Scientist: A tryptophan on one of the target's helices stands out at this site, with a tyrosine, a proline and several acidic residues also lining it. The target is a DUF3077 domain-containing protein from Pseudomonadaceae, possibly just one domain of it, and the binder is a nanobody.

Target: MQSEAGQAVSDSGTENGFTPLRHDEPHCVIGYLSSASAPDLYDEATLRQSALLGVLCALSSAPASNELSPSSLQCCIQAIRILSEDAAALYAGAWQALQAERH

Starting nanobody: QVQLVESGGGLVQAGGSLRLSCTASGYKPDIKIEAWYRQAPGKERELVAAIFDDGIPNYADSVKGRFTISRDNTKNTVSLQMDSLKPEDTAVYYCNAYARKKYSGGSEKFWGQGTQVTVSS

This is the structural model for those sequences.
């Protein structure tokens, strides 16, 4: 019989220490650990911002954008939307983590 | 062993200005975030301003337009320029920094001892 250290379950909109990435989505399954530090949240945001800029840079190359099918272009637009929204939410999370900092 | 030392606090009349400085001394970690907090008597500590390692500043709504956070990387110093001071800005101001832990992941926090700012009416 194995013994397991006690588990705390959070009920205040966070399950097992989970914070939904977008609070306005009722079933958001993407999020971050509620204990995540401001620097970690900031790093995740900047990674997504860098990826977004990379996609935009590739698309602004005229030959590449002219060669995309309509469905491929829509996928790129969706990636831009996802990365942009996720980065914004993670930046906000970093600020909130700083605001929650205690003595 | 990083130590954060605040300076620049004092007594000033409403409408005046002060510039706070926070200097990191000792071992120089990879600092990601530097921030100023304040705590007025009988109130909880509140975030005032933060600056990330890319230089982007953020401010609490109560100080936007009056306070400016800036970093001098050559001196490992973060400053908070406080203009148009009001009596409600009276508080102990604390410097805070987050540094990246090299081997374990995550971050380590450092706090200064605080510097008193008093704004008289």

Colleague: That tryptophan is W95, numbering sequentially along each chain, as we also do for the nanobody. All the structures and outcomes here are predictions, with no experiment behind them.

Scientist: The first step is Y59→W in the binder's CDR2, where the tyrosine only grazes target W95. Does it gain or lose affinity?

Colleague: Neither; predicted affinity is about the same. The larger ring still only brushes W95, probably too peripheral to matter.

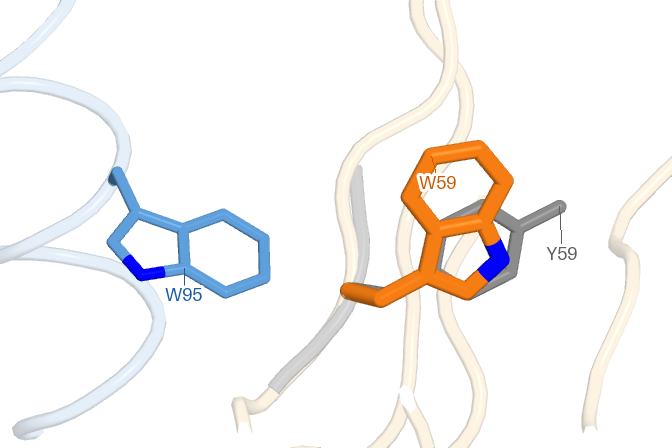
Y59→W beside target W95, with the old side chain gray, the new one orange and the target blue. Dashes in these pictures mark polar contacts in a single prediction; the text counts only contacts that most of the models share.

Scientist: Binder S107, in CDR3, rests against target P39. Should S107→N go into affinity maturation?

Colleague: It is optional; modelled binding seems unaffected. Asparagine keeps P39 and hydrogen-bonds to target S37, but an exposed bond may merely replace one to water. We keep the starting design.

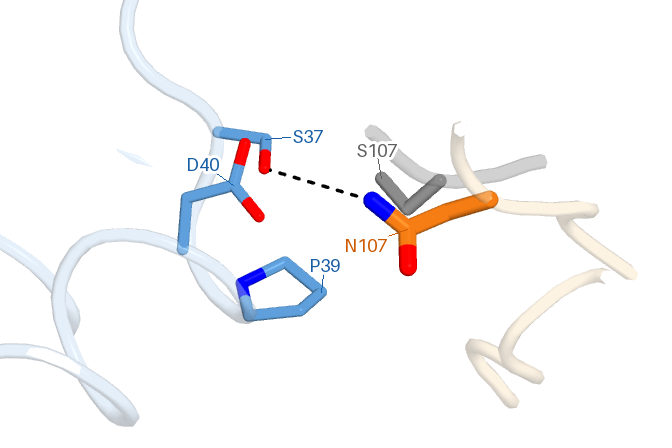
S107→N with target S37, P39 and D40.

Scientist: Take E34→Q + S107→Y. Binder E34, in CDR1, has no stable target contact, and S107 lies on P39. Is binding up, down or flat?

Colleague: Up, in the prediction, making this the best design so far. Y107 lies against target P39 and D43 and hydrogen-bonds to D43, while binder Y98 loses touch with target L98. Q34 makes no lasting contact, but removes a negative charge facing an acidic site. Either mutation could be responsible, and both carry forward.

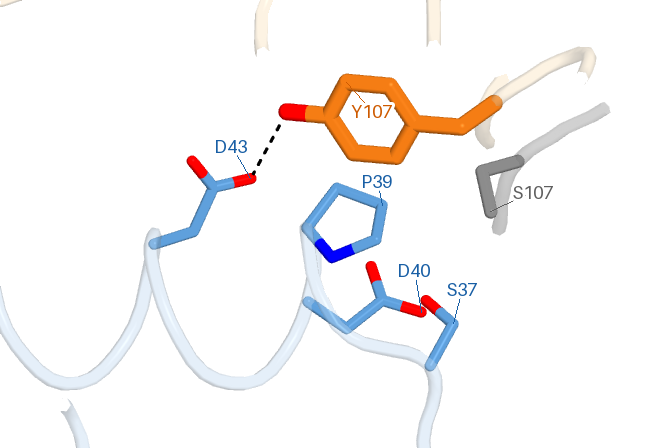
S107→Y with target S37, P39, D40 and D43.

Scientist: Binder Y98, in CDR3, touches target P39 and hydrogen-bonds to E101, while Y107 engages P39 and D43. How would Y98→K + Y107→R change engagement?

Colleague: It is predicted to weaken. K98 touches target P39 and L98 and forms a salt bridge with E101, and R107 trades the tyrosine's contacts for a salt bridge with D40. Charge pairing may not repay the lost ring packing, though the mutations' effects cannot be separated. Both are dropped.

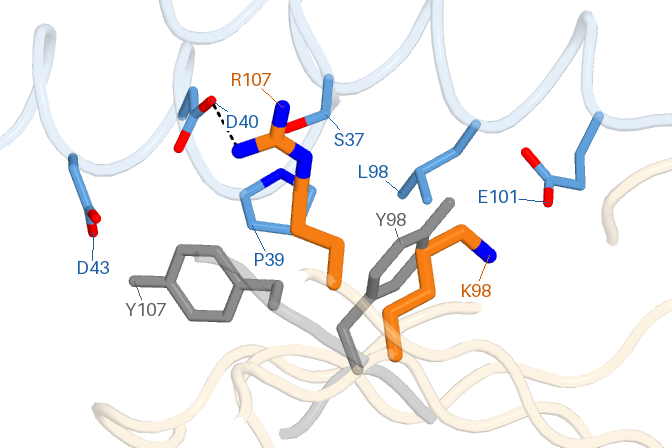
Y98→K + Y107→R with target S37, P39, D40, D43, L98 and E101.

Scientist: Binder F52, in CDR2, leans on target Y42. Is F52→H a gain-of-binding variant?

Colleague: No, it is computed to be neutral. Histidine still meets Y42, so a smaller, more polar ring apparently serves. F52 stays.

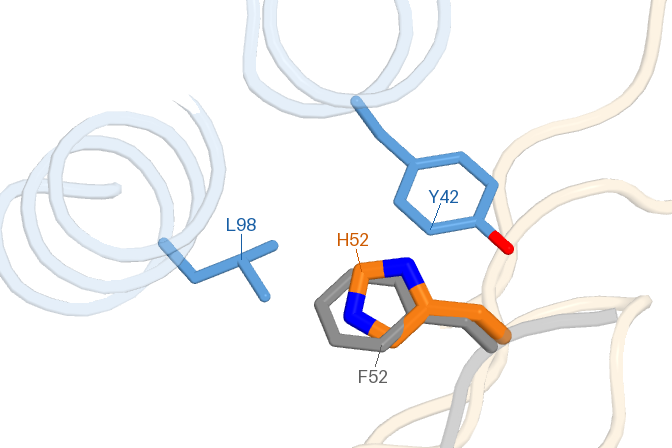
F52→H with target Y42 and L98.

Scientist: Binder K32, in CDR1, touches target Y42 and forms a salt bridge with D43, which Y107 contacts along with P39. Does K32→R + Y107→E gain or lose affinity?

Colleague: Neither, by prediction. R32 keeps the bridge and shifts onto P39. E107 holds P39 and hydrogen-bonds to target S37 instead of D43, and binder R100 picks up a bridge to target D40. These changes may balance out, and neither mutation is kept.

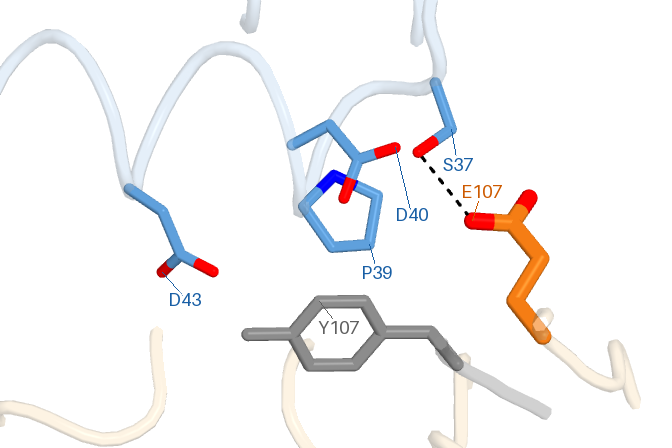
Y107→E with target S37, P39, D40 and D43.

Scientist: Should Y107→F go into maturation? It removes the hydroxyl from a ring that sits on target P39 and hydrogen-bonds to D43.

Colleague: Optional; expected binding hardly moves. Phenylalanine lies against P39 and D40, suggesting that the bond to D43 is dispensable. Y107 stays.

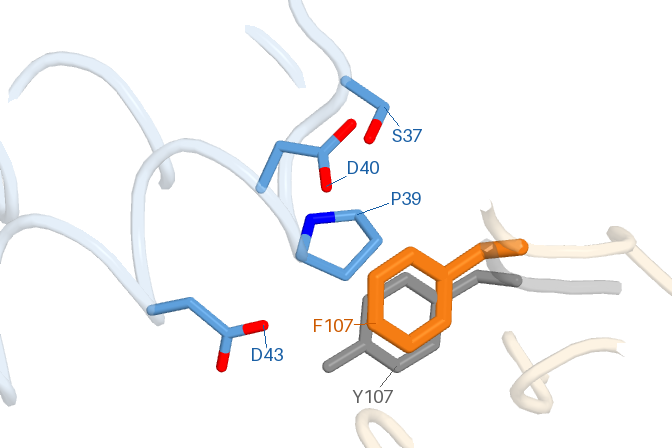
Y107→F with target S37, P39, D40 and D43.

Scientist: Back to binder Y59, at the fringe of target W95. Up, down or flat after Y59→F?

Colleague: Predicted flat. Phenylalanine skims W95 just as tyrosine and tryptophan do, so the choice of ring seems unimportant here.

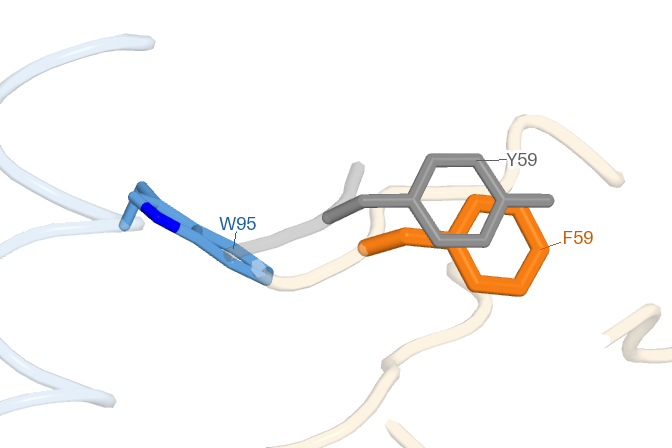
Y59→F beside target W95.

Scientist: Binder K109, in CDR3, lies along target E101 and forms a salt bridge with it, and Y107 engages P39 and D43. How would Y107→N + K109→L change engagement?

Colleague: Modelled engagement is essentially unchanged. N107 touches P39 and hydrogen-bonds to target S37, while L109 keeps the E101 contact without the bridge. Binder F52 and Y98 both reach target L98, perhaps compensating. Neither mutation is kept, but neither the ring at 107 nor that bridge looks essential.

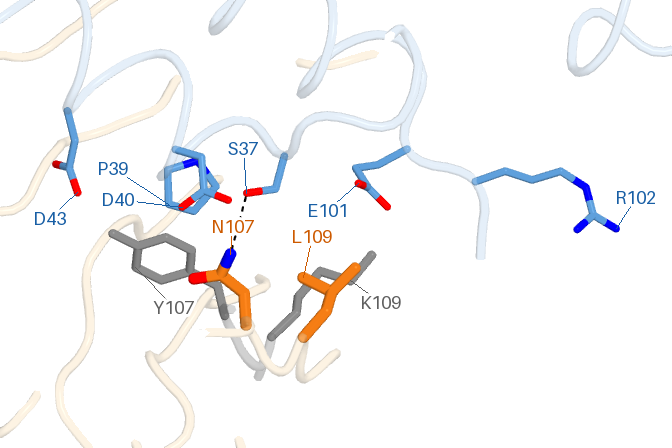
Y107→N + K109→L with target S37, P39, D40, D43, E101 and R102.

Scientist: Binder Y98 still sits on target P39 and hydrogen-bonds to E101. Should Y98→W count as a gain-of-binding variant?

Colleague: Yes, it gains predicted binding and joins the best design so far. Tryptophan gives up the hydrogen bond but spreads across target S37, P39 and E101. A broad ring likely suits the flat, nonpolar surface of proline, which also fits the loss seen in the variant carrying lysine here.

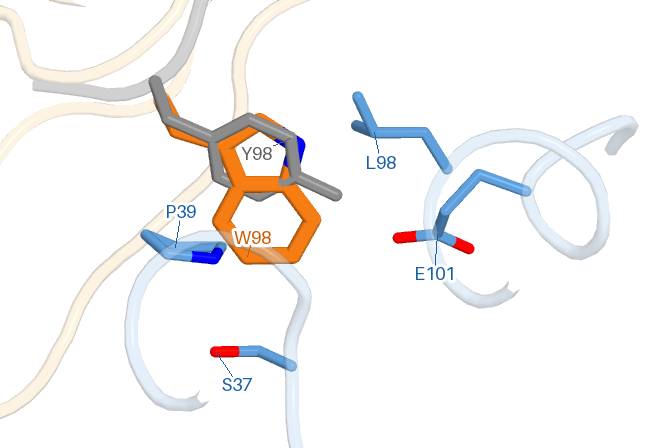
Y98→W with target S37, P39, L98 and E101.

Scientist: Binder K28, in CDR1, has no lasting contact with the target. Does K28→T gain or lose affinity?

Colleague: Neither; computed affinity holds level. Threonine makes no stable contact either, presumably because the position lies outside the interface.

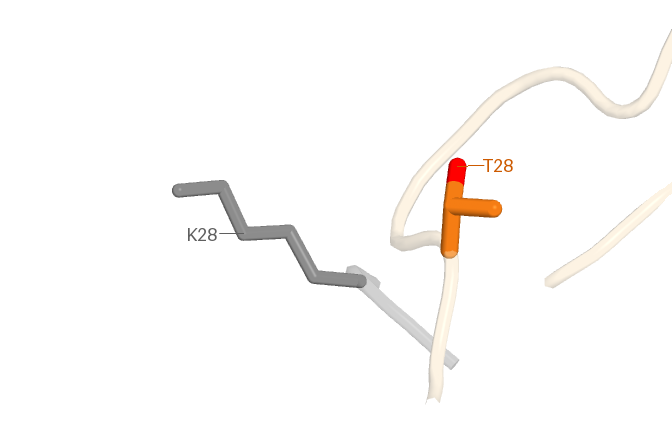
K28→T, with no target residue near enough to draw.

Scientist: Should F52→Y go into maturation? The binder's phenylalanine is resting on target Y42.

Colleague: Yes; it seems to boost modelled binding, so it enters the best design so far. Tyrosine keeps Y42 and also reaches target L98, and its extra length may fill that space better than phenylalanine or histidine. That is tentative, since phenylalanine reaches L98 in an earlier, neutral variant.

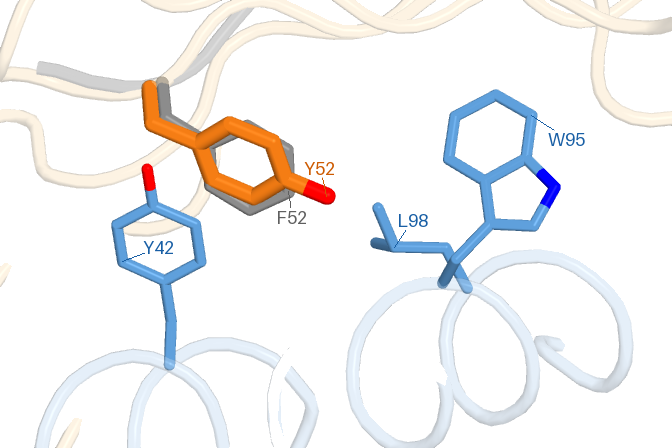
F52→Y with target Y42, W95 and L98.

Scientist: Binder P29, in CDR1, makes no stable target contact. Up, down or flat after P29→F?

Colleague: Flat, as predicted here. The ring finds no steady partner, so the added bulk probably has nothing to work on. P29 stays.

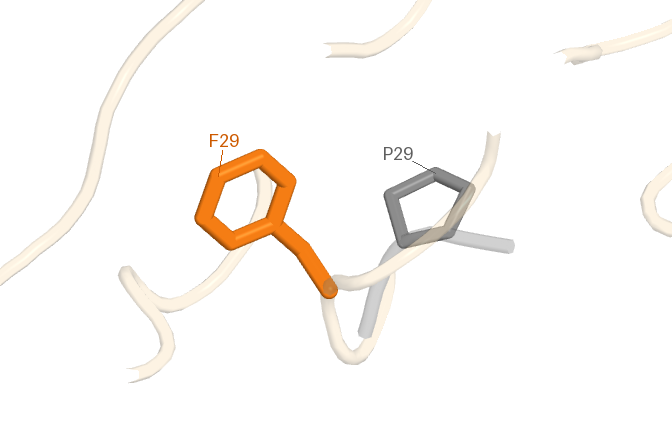
P29→F, with no target residue near enough to draw.

Scientist: Binder I56, in CDR2, just brushes target Y42. How would I56→N change engagement?

Colleague: It should leave it about the same, according to the prediction. Asparagine hydrogen-bonds to Y42, but shedding water from polar groups may cost as much as the bond returns. I56 stays.

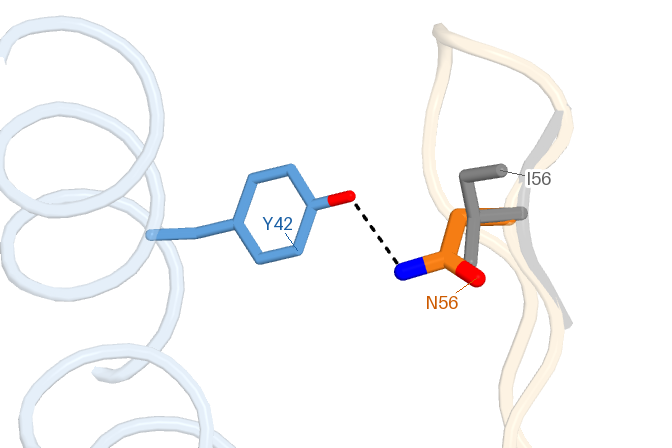
I56→N with target Y42.

Scientist: Binder A99 and Y103, both in CDR3, have no persistent target contacts. Is A99→P + Y103→R a gain-of-binding variant?

Colleague: No, it loses predicted binding and is dropped. Neither new residue holds the target, yet binder R100 loses its salt bridge to D43, Y107 leaves target D40, and Y52 leaves target L98, which binder W98 now touches. Proline restricts the backbone and may reshape the loop, although the arginine could also be responsible.

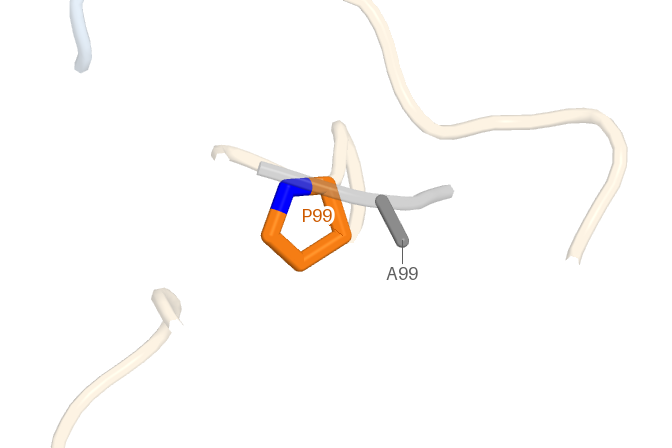
A99→P, with no target residue near enough to draw.

Scientist: Binder D53, in CDR2, touches target Y42 in the starting design but no longer does so steadily. Does D53→F gain or lose affinity?

Colleague: Neither; expected affinity is much the same. Phenylalanine settles against Y42, but binder Y52 and D54 already engage that ring, so another partner may add little. D53 stays.

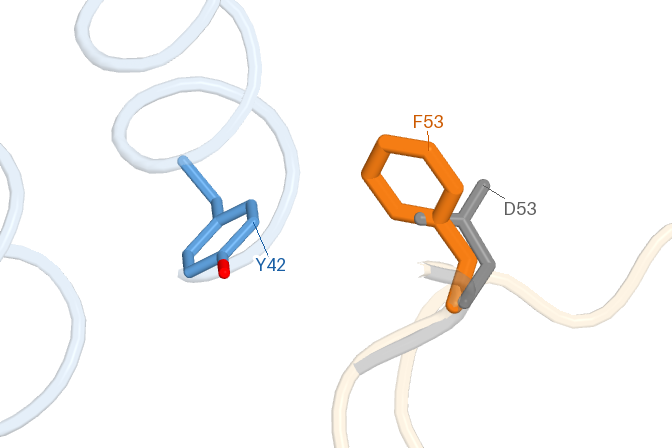
D53→F with target Y42.

Scientist: Which design comes out best overall?

Colleague: The one carrying E34→Q + F52→Y + Y98→W + S107→Y. It is predicted to bind far better than the start, with moderate confidence in the modelled interface.

Final nanobody: QVQLVESGGGLVQAGGSLRLSCTASGYKPDIKIQAWYRQAPGKERELVAAIYDDGIPNYADSVKGRFTISRDNTKNTVSLQMDSLKPEDTAVYYCNAWARKKYSGGYEKFWGQGTQVTVSS

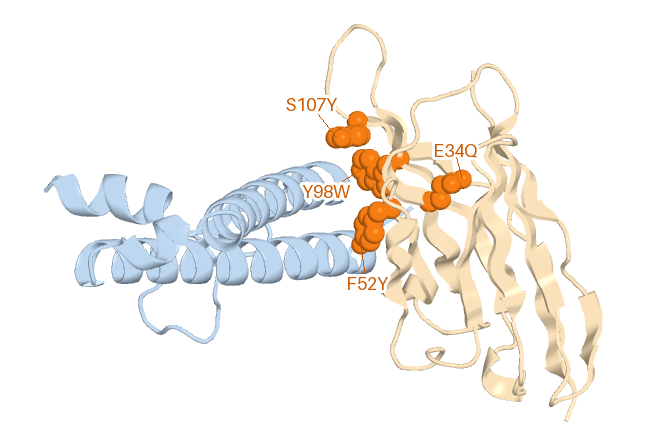
The final complex, with the target pale blue, the binder pale orange and the side chains that differ from the start as orange spheres.

Scientist: So what does this target want from a binder?

Colleague: The predictions favor large aromatic side chains on its nonpolar patches: tryptophan at binder 98 over target S37 and P39, and tyrosine at 52 against target Y42 and L98. Tyrosine at 107 also covers P39, but it arrives with Q34, and variants with other residues at 107 fare about as well.

Around these, binder I33 meets target A38, P39 and L98, while L47 and N58 cover W95. Binder Y37 hydrogen-bonds to the backbone of target L98, and R45 and W111 meet target H103. None of those binder positions is varied, so their importance is inferred from contacts. Positive side chains at binder 32 and 100 pair with target D43, and K109 pairs, perhaps dispensably, with E101.

The predictions argue against swapping both CDR3 rings at 98 and 107 for positive charges, and against proline at 99 combined with arginine at 103. They offer little reward for extra hydrogen bonds at the rim, or for added bulk where the binder hardly reaches the target.